Biochemist: The target is adenosylmethionine decarboxylase from the Bacteroidota/Chlorobiota group, possibly one domain of it. Its sequence: MMNKYSLIFEMCHCKKHNLYDNQLVEKLFTDMLKSSGFTVITTMKHDFEPQGLTFVAILSESHALVHSYPEENRLSIDIYTCSDPDKLENFIELATHEFEPEKYFFKVLDRNRLVDE
The binder is an antibody Fv, and these are its starting VH and VL, each numbered sequentially: VH: DVQLQESGPSLVKPSQTLSLTCSVTGDSITKGFWSWIRKFPGNRLEYMGYVDYRGGANYNPSLKSRISITRDTSKNQYYLDLNSVTTEDTATYYCANNAFYYWGQGTLVTVSA VL: DIVLTQSPATLSVTPGNSVSLSCRASQSVNSLVHWYQQKSHESPRLLIKFADILNSGIPSRFSGSGSGTDFTLSINSVETEDFGMYFCQQKQRNSTTFGGGTKLEIK

Co-folded model of the target and the binder:
């Protein structure tokens, strides 16, 4: 059976980095994906006015994305992977270390179990 | 597949430094986190610390004054140094990846005069 | 630091019966709770990841549940190969701790 995992991850009131700097968020997100063990194939983005970013990475293992809410010091992250879920654990550790959120929440879902109900 | 293997002395005298090597194959230590764990007689597990993707380390506060975890990315190895050991440091030492999905076979280190 | 308290310390069971093992955290933790089995002279074996996801290759009689401070490992219809030590482990930002373990033994 092929792995199919989704991570839903919220970091609230991040104490590190200027989240108004979209290029910084893109770089940090990409670097964290690579350091977690993901292979990044290509990326896309949209810069919002007056602030905010949606940044998407296509991975060899599927995809990852981040939405920034700089006015809230918040990052909303989705990762879908067919890889071993230890990479998701690596990512959570890297991200919370890098951004130092006051509060964070995540859920890892086994998508095969959703089909089985 | 990822494999980890501990190596080093099996006997260390009190007050000396315990030094162990973890050799990693099948994955790069430049990604994620790489940990040391020990199991005491009586089956208690203690997390000791890790070295991260940037070469930084994080340690269990109970060991912070005595422990050093370092790496050599060119050899894909990481290391444990535990200073000023006592008989209470007698344990089986394991290396493991961040998520503890993969563990080495463990190496028993006895601290005795 | 977050303390994980496992209970009971020893659980005696007749093969074929079902058991539940408890892991309680001293404060709320995210779902980064893993369960391991360790048999004599072996390295720990990952059973359950993220509190409720069965690791690949682990029999379906094992399952995990819980959130916040209370986590449970369940074994339906215990088999003789299941006897040994069971550990829970949590990982919260800059804190990684193991529970004290539960020994599962034949009654």
């Amino acid at each position: 059976m092929m792995n199919k995992y989704s991570l839903i991850f919220e970091m609230c009131h991040c104490k590190k980095h200027n989240l108004y700097d979209n290029q910084l968020v893109e770089k940090l997100f990409t670097d964290m994906l690579k350091s977690s063990g993901f292979t990044v194939i290509t990326t896309m983005k949209h810069d919002f006015e007056p602030q905010g970013l949606t940044f998407v990475a296509i991975l060899s293992e599927s995809h990852a994305l981040v939405h920034s809410y700089p006015e809230e010091n918040r990052l909303s992250i989705d990762i879908y992977t067919c890889s071993d879920p230890d990479k998701l654990e690596n990512f959570i550790e890297l991200a919370t270390h890098e951004f130092e959120p006051e509060k964070y929440f995540f859920k890892v879902l086994d998508r095969n179990r959703l089909v089985d109900e | 597949d990822v494999q980890l293997q501990e190596s080093g002395p099996s006997l260390v005298k009190p007050s000396q430094t315990l030094s162990l090597t973890c050799s990693v194959t099948g994955d790069s230590i430049t990604k994620g986190f790489w940990s040391w764990i020990r199991k005491f007689p009586g089956n208690r597990l203690e997390y000791m610390g890790y070295v991260d993707y940037r070469g930084g380390a994080n340690y269990n506060p109970s060991l912070k004054s005595r422990i050093s975890i370092t790496r050599d990315t060119s050899k894909n190895q990481y290391y444990l140094d535990l200073n000023s050991v006592t008989t209470e440091d007698t344990a089986t030492y394991y290396c493991a990846n961040n998520a503890f999905y993969y563990w080495g076979q463990g190496t028993l280190v006895t601290v005795s005069a | 630091d977050i303390v994980l308290t496992q209970s009971p310390a020893t659980l005696s069971v007749t093969p074929g019966n079902s058991v539940s093992l408890s892991c309680r955290a001293s404060q709320s933790v995210n779902s980064l709770v893993h369960w391991y089995q360790q048999k004599s002279h072996e390295s720990p074996r990952l059973l359950i990841k993220f509190a409720d996801i069965l690791n690949s290759g682990i029999p379906s009689r094992f399952s995990g549940s819980g959130s916040g401070t209370d986590f449970t490992l369940s074994i339906n219809s215990v088999e003789t190969e299941d006897f040994g030590m069971y550990f829970c482990q949590q990982k919260q930002r800059n804190s990684t701790t193991f529970g004290g373990g539960t020994k599962l033994e034949i009654k």
Every structure and binding outcome we discuss comes from a prediction model, not from an experiment. Take the mutant VL S31R/D52A first. Ser31, in CDR-L1, lies against the target's Phe106. Asp52, in CDR-L2, forms a salt bridge with the target's Lys107 and a backbone hydrogen bond to its Arg113. What happens when both change?

Structural biologist: Computed binding stays about level, so the parent is unchanged. Neither Arg31 nor Ala52 holds a steady contact with the target, and VL Phe50 also loses its contact with Glu89. The salt bridge to Lys107 therefore seems to add little, perhaps because it sits among larger contacts that remain.

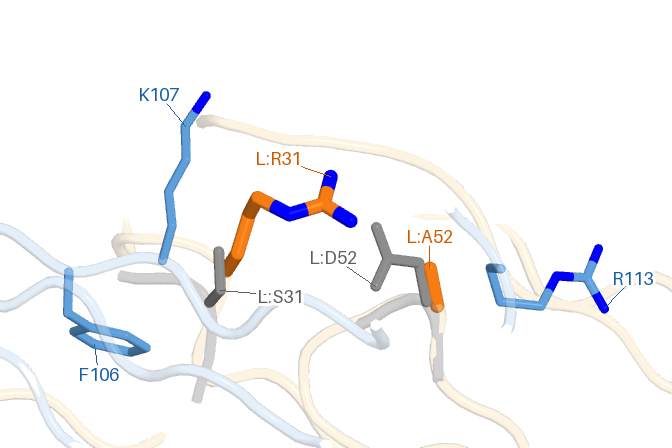
VL S31R/D52A, with the old side chains in gray, the new ones in orange and the target's Phe106, Lys107 and Arg113 in blue. Only one of the repeated predictions is pictured each time, with dashes for its possible hydrogen bonds; some don't hold up in repeat predictions, and the text doesn't count them.

Biochemist: Next is VL R93P, in CDR-L3. Arg93 rests on the target's Thr96 and hydrogen-bonds to the backbone of Pro101, but it also sits near Lys15, which has the same charge. What does proline do there?

Structural biologist: It ranks about the same as the parent, which stays as it was. Pro93 gives up the hydrogen bond and lies against Tyr104 instead. Losing a bond while also losing a nearby like charge may roughly cancel out.

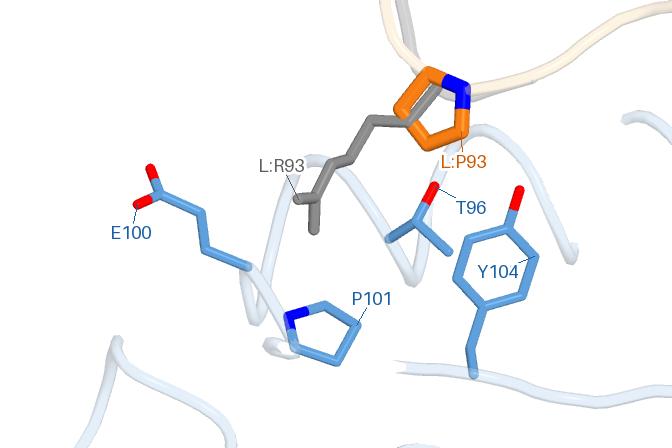
VL R93P beside the target's Thr96, Glu100, Pro101 and Tyr104.

Biochemist: Then VL I53R, in CDR-L2. Ile53 nestles against the target's Tyr5, Val108 and Asp110, all on strands. Can arginine take its place?

Structural biologist: This mutant ranks far lower, and the swap is dropped. Arg53 keeps none of those contacts and ends up near Arg113, another positive charge. Elsewhere, VL Asp52 and Lys91 lose their salt bridges, and Arg93 loses its hydrogen bond. The likely reason is that a charged side chain has replaced a greasy one and found no partner.

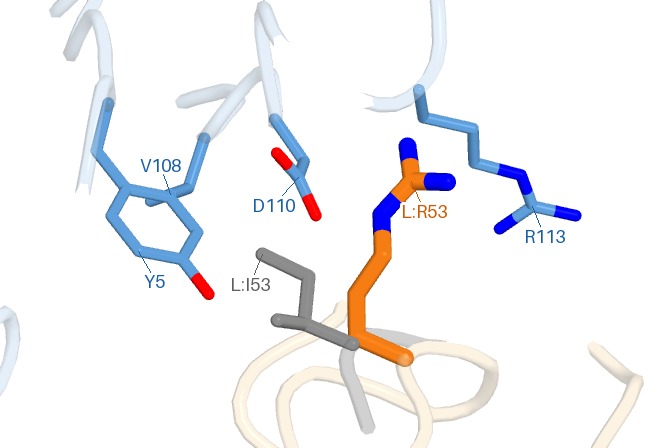
VL I53R beside the target's Tyr5, Val108, Asp110 and Arg113.

Biochemist: On the heavy chain, consider Y50R, in CDR-H2. Tyr50 has no steady contact with the target. What does arginine bring?

Structural biologist: Computed binding goes up, and Arg50 joins the parent. It forms a salt bridge with Glu93, on a target helix. A positive charge facing an acidic residue that the tyrosine left unused is the simplest explanation.

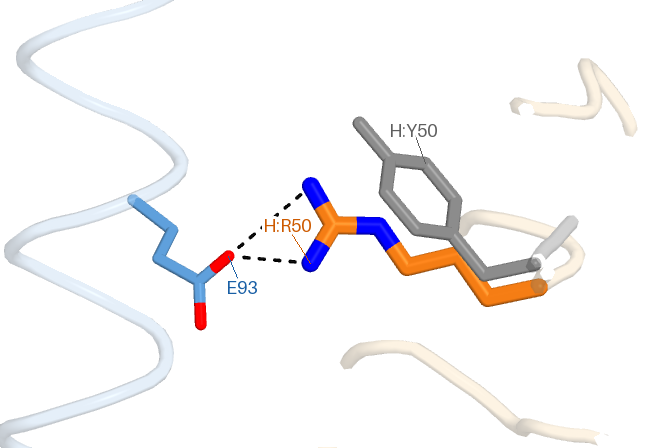
VH Y50R beside the target's Glu93.

Biochemist: With Arg50 in place, the next mutant is VH G32W with VL K91R. Gly32, in CDR-H1, pairs backbone to backbone with the target's Ser35. Lys91, in CDR-L3, makes salt bridges with Glu89 and Glu93. How do the two swaps fare together?

Structural biologist: Together they are expected to reduce affinity by a large margin, so the parent keeps Gly32 and Lys91. Arg91 makes the same salt bridges as the lysine did. Trp32 touches Ser35, Ser36, Gly37 and Asn90, yet the backbone hydrogen bond is gone, and VH Tyr101 loses Pro85. Tryptophan's bulk may disturb the fit here, although the pair was not tested apart.

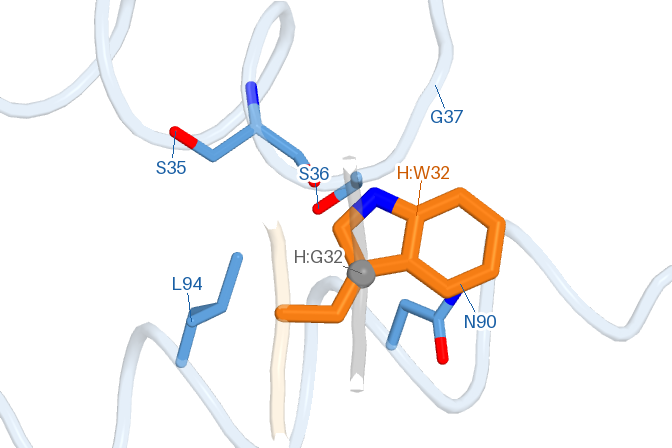
VH G32W beside the target's Ser35, Ser36, Gly37, Asn90 and Leu94.

Biochemist: Now two positions in CDR-L1: VL N30W/H34K. Asn30 lies against the target's Tyr104 and Phe106, while His34 hydrogen-bonds to Glu89 and rests on it. Does an aromatic plus a positive charge do better?

Structural biologist: No, the mutant ranks lower and the parent stands. Lys34 does form a salt bridge with Glu89, but Trp30 touches only Tyr104, and VL Ile53 loses its contact with Tyr5. The larger ring gains no extra contact to pay for its size. Which swap does the harm can't be told from this mutant.

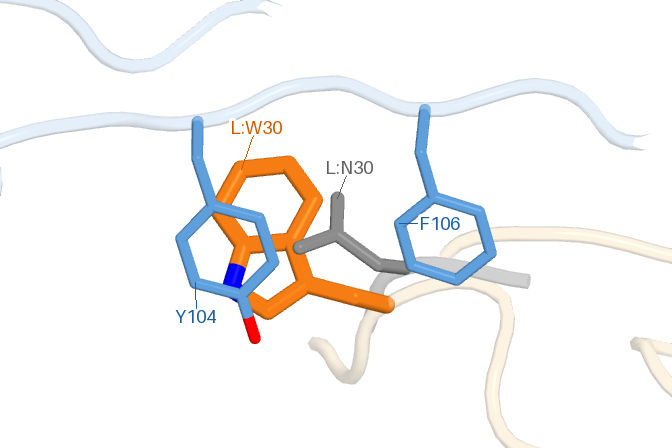
VL N30W beside the target's Tyr104 and Phe106.

Biochemist: The next mutant trims a side chain on each chain: VH Y101I with VL I53A. Tyr101, in CDR-H3, lies on the target's Pro85 and Asp86. Ile53 still covers Tyr5, Val108 and Asp110. What is the effect?

Structural biologist: Computed binding goes down, and neither swap is kept. Ile101 holds on to Asp86 but loses Pro85, and Ala53 makes only a faint contact with Tyr5. A few new contacts appear elsewhere, including one between VH Phe33 and Asn90. Less side chain at both sites probably means less surface covered, but the blame can't be divided between them.

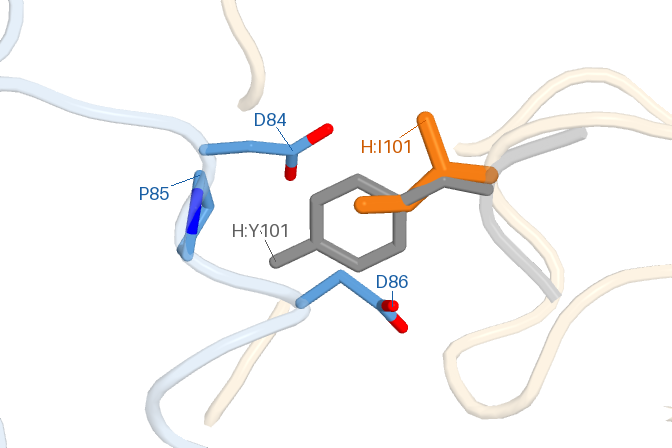
VH Y101I beside the target's Asp84, Pro85 and Asp86.

Biochemist: Then VH R54Q with VL F50E. Arg54, in CDR-H2, only grazes the target's His97 and Glu98. Phe50, in CDR-L2, covers Glu89, Phe106 and Val108. What follows from swapping both?

Structural biologist: The mutant ranks far lower and is set aside. The model can't place either new side chain with confidence, so there are no new contacts to interpret. One plausible cause is Glu50, which puts a negative charge where a greasy ring met Phe106 and Val108, with the acidic Glu89 close by. Because Arg54 changed too, that remains an inference.

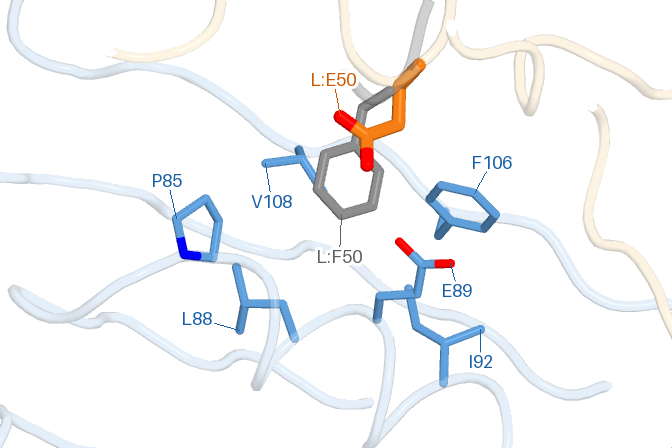
VL F50E laid onto the earlier design's pose, beside the target's Pro85, Leu88, Glu89, Ile92, Phe106 and Val108.

Biochemist: Back to VH Tyr101, this time alone, as Y101W. The tyrosine lies on Pro85 and Asp86. Does a larger aromatic help?

Structural biologist: It leaves the ranking about where it was, so the parent keeps tyrosine. Trp101 touches the same two residues. One aromatic stands in for another, and the extra size reaches nothing new.

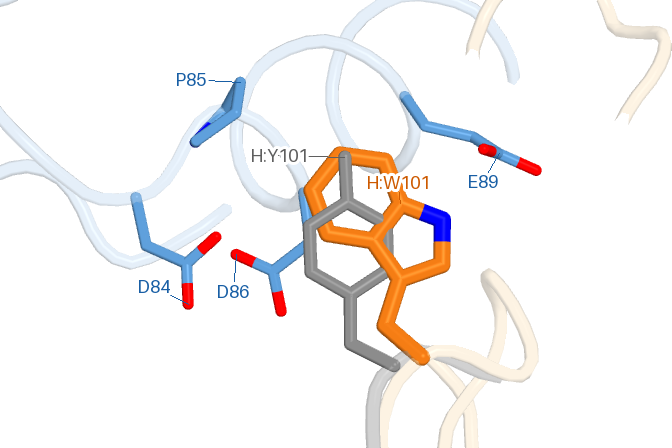
VH Y101W beside the target's Asp84, Pro85, Asp86 and Glu89.

Biochemist: VH R50T with VL L32K comes next. Arg50 holds the salt bridge with Glu93, and Leu32, in CDR-L1, lies against the target's Glu89 and Phe106. What happens when the charge leaves one site and arrives at the other?

Structural biologist: This mutant is expected to reduce affinity, and the parent keeps Arg50 and Leu32. Thr50 has no steady contact. Lys32 touches the same residues as the leucine, but VL Lys91 loses its salt bridge with Glu89. Losing the charge pair with Glu93 fits the gain seen when Arg50 arrived, though Lys32 may share the blame.

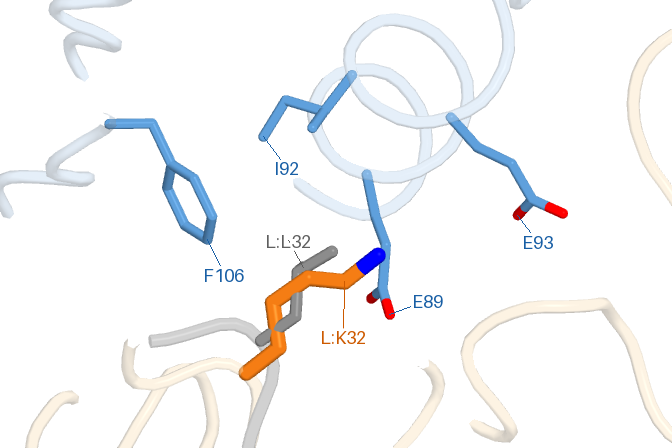
VL L32K beside the target's Glu89, Ile92, Glu93 and Phe106.

Biochemist: Tryptophan returns in VH K31N/Y101W. Lys31, in CDR-H1, rests on the target's Ser35 and Gly37, and Tyr101 is still on Pro85 and Asp86. Does the pair shift anything?

Structural biologist: Hardly. It ranks level with the parent, which is retained. Asn31 keeps only Gly37, and Trp101 again matches the tyrosine's contacts. On the light chain, Lys49 loses Pro85 and Lys91 loses its salt bridge with Glu93. The contacts don't show why those losses cost so little.

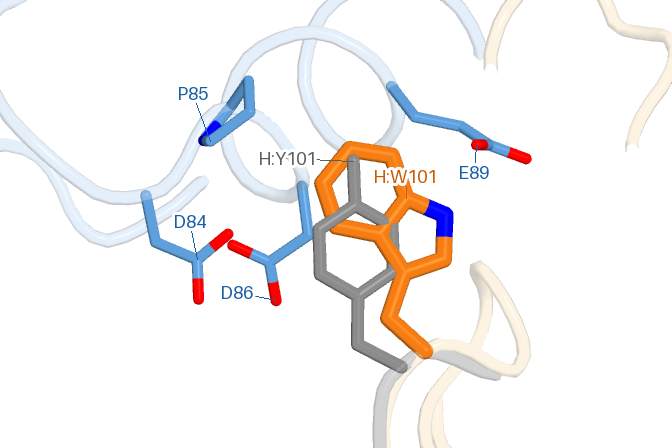
VH Y101W, from the mutant K31N/Y101W, beside the target's Asp84, Pro85, Asp86 and Glu89.

Biochemist: Two light-chain swaps now, VL L32I/K49F. Leu32 covers Glu89 and Phe106. Lys49, a framework residue, lies against Pro85. What do isoleucine and phenylalanine do?

Structural biologist: Computed binding goes up, and both swaps enter the parent. Ile32 keeps the leucine's contacts, while Phe49 holds Pro85 and adds Tyr5. An aromatic ring suits a proline and a tyrosine better than a lysine chain does, which may explain the gain. The two swaps were never separated, so the credit stays shared.

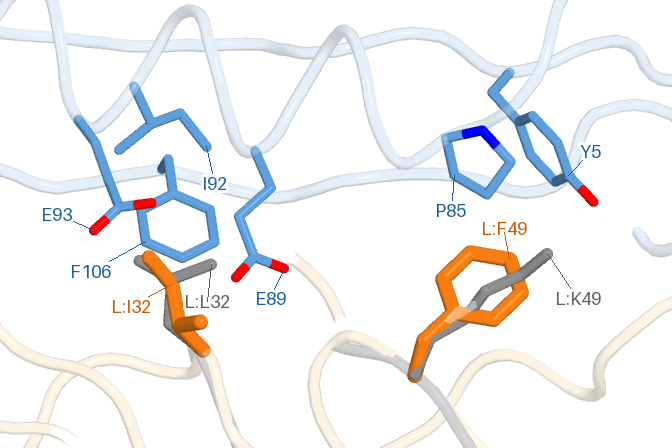
VL L32I/K49F beside the target's Tyr5, Pro85, Glu89, Ile92, Glu93 and Phe106.

Biochemist: VL Asp52 comes up again, alone, as D52S. It still has its salt bridge with Lys107. Does serine give that up at a price?

Structural biologist: Not a visible one: the ranking is about the same, and the parent keeps aspartate. Ser52 has no steady contact with the target. As with the alanine earlier, this salt bridge looks dispensable in the predictions.

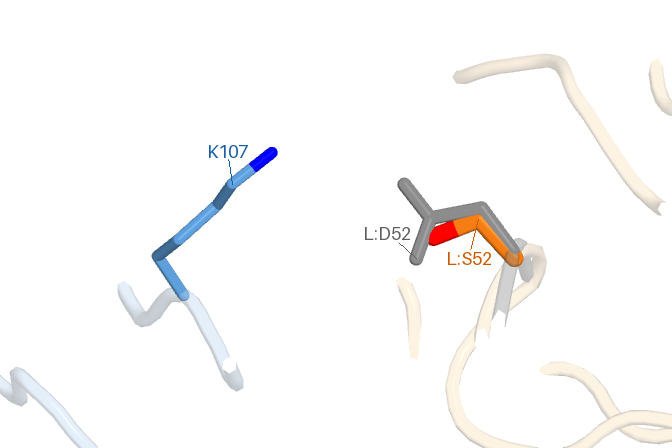
VL D52S beside the target's Lys107.

Biochemist: And VL Arg93, now as R93L? In this parent, the arginine hydrogen-bonds to the backbone of Pro101.

Structural biologist: Computed binding is essentially unmoved, so arginine stays. Leu93 makes no steady contact, while VH Arg54 picks up a salt bridge with Glu98. That new bond may offset the lost one, but proline was tolerated here too, so the position simply seems forgiving.

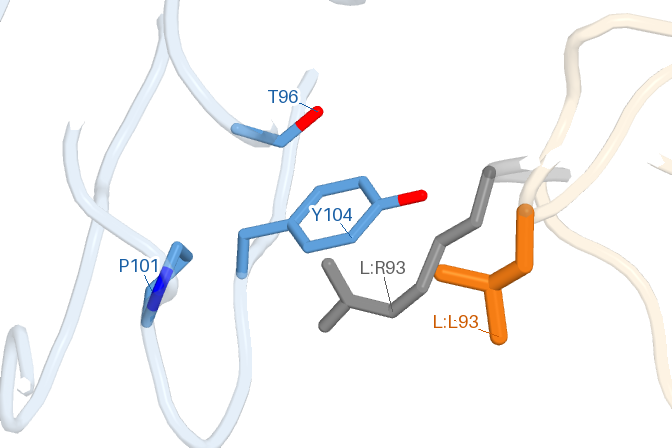
VL R93L beside the target's Thr96, Pro101 and Tyr104.

Biochemist: Next is VH Y102F with VL N30S. Tyr102, in CDR-H3, touches Asp84 and hydrogen-bonds to it. Asn30 hydrogen-bonds to Tyr104 and lies against Tyr104 and Phe106. Do these polar groups matter?

Structural biologist: Little, by this prediction; the mutant ranks on a par with the parent, which is kept. Phe102 still touches Asp84 without the hydrogen bond, and Ser30 has only slight contact with Tyr104 and Phe106. Both hydrogen bonds may be minor contributors.

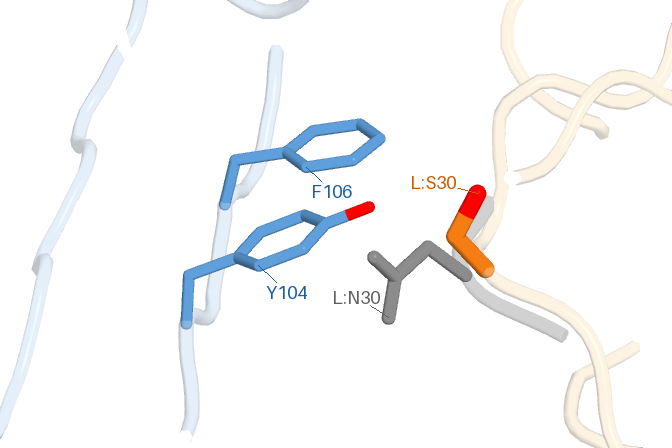
VL N30S beside the target's Tyr104 and Phe106.

Biochemist: What about a smaller side chain at VH Gly32, as G32V? The glycine's backbone is still paired with Ser35.

Structural biologist: The ranking barely changes, and glycine remains. Val32 preserves the backbone hydrogen bond and adds contacts with Ser36 and Asn90, but VH Lys31 loses Gly37 and Phe33 loses Asn90. Gains and losses appear to balance.

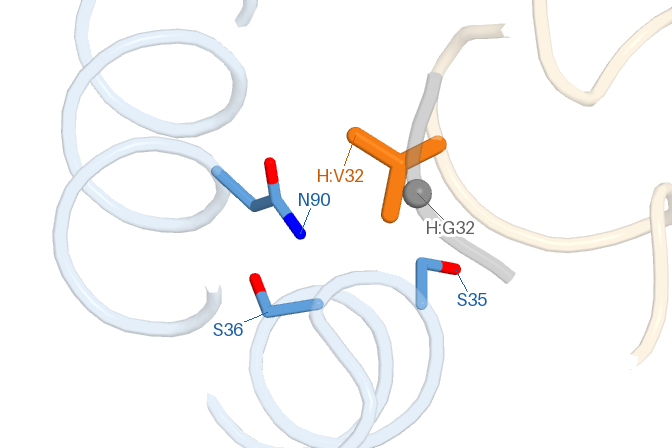
VH G32V beside the target's Ser35, Ser36 and Asn90.

Biochemist: Now VH F100M/Y101R, both in CDR-H3. Phe100 has no steady contact with the target, and Tyr101 lies on Pro85 and Asp86. What does this pair do?

Structural biologist: It ranks higher, and both swaps are carried forward. Met100 still touches nothing steadily. Arg101 gives up Pro85 but forms a salt bridge with Asp86, even as VH Tyr102 loses its contacts with Asp84. The new charge pair is the likeliest source of the gain, though Met100 can't be ruled out.

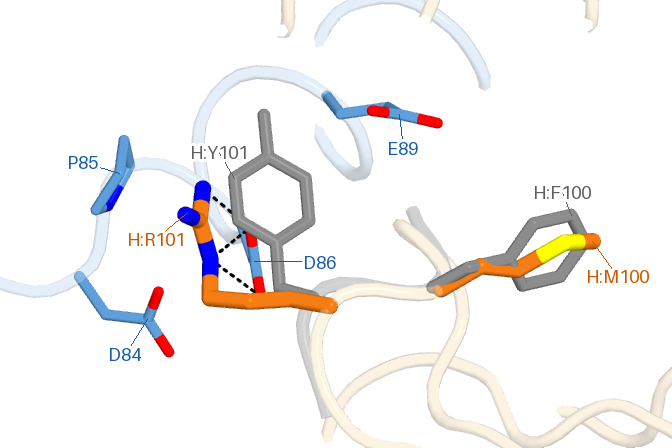
VH F100M/Y101R beside the target's Asp84, Pro85, Asp86 and Glu89.

Biochemist: So which design is best overall?

Structural biologist: This last parent, which carries VH Y50R/F100M/Y101R and VL L32I/K49F. It ranks far higher than the start, and its predicted interface is confident. Its sequences: VH: DVQLQESGPSLVKPSQTLSLTCSVTGDSITKGFWSWIRKFPGNRLEYMGRVDYRGGANYNPSLKSRISITRDTSKNQYYLDLNSVTTEDTATYYCANNAMRYWGQGTLVTVSA VL: DIVLTQSPATLSVTPGNSVSLSCRASQSVNSIVHWYQQKSHESPRLLIFFADILNSGIPSRFSGSGSGTDFTLSINSVETEDFGMYFCQQKQRNSTTFGGGTKLEIK

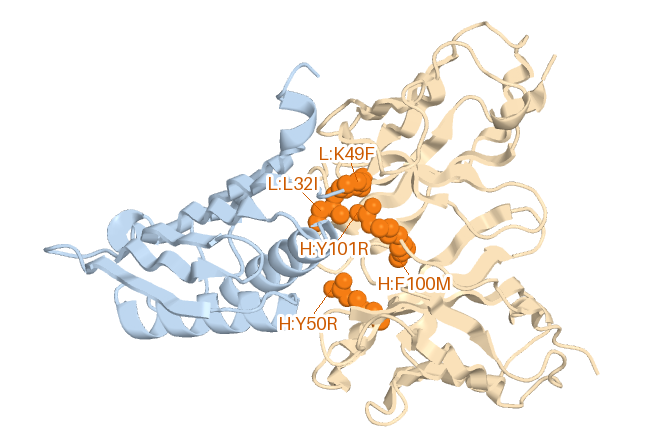
The whole final complex, with the target in pale blue, the binder in pale orange and the side chains that differ from the start as orange spheres.

Biochemist: What does this target want from a binder?

Structural biologist: The predictions favor positive charge on the heavy chain, facing the target's acidic helix. Arginine at VH 50 meets Glu93, and that swap helped on its own. Arginine at VH 101 meets Asp86, but it was tested only alongside F100M. Tryptophan merely equals tyrosine at 101, and isoleucine there was part of a mutant that ranked lower. VL Lys91 belongs to the same pattern, bridging Glu89 and Glu93 in the final model.

The light chain needs greasy side chains against Tyr5, Pro85, Phe106 and Val108. Ile53 is the clearest case, since arginine alone there is predicted to be very costly. Phe50 probably matters too, though glutamate was tried there only together with a heavy-chain swap. Isoleucine at 32 and phenylalanine at 49 are favored as a pair.

Biochemist: And what should be avoided, or left alone?

Structural biologist: Avoid placing a charge in that greasy patch, and be wary of tryptophan at VH 32 or VL 30; both appeared in mutants that ranked lower, each with a second swap. Valine at VH 32 is tolerated, and it keeps the backbone bond to Ser35. VL 52 and 93 accept several residues with little predicted change, so they offer room to adjust other properties. A visible hydrogen bond or salt bridge is not proof of importance: some vanish at almost no predicted cost. Whether any of these designs truly binds still has to be measured.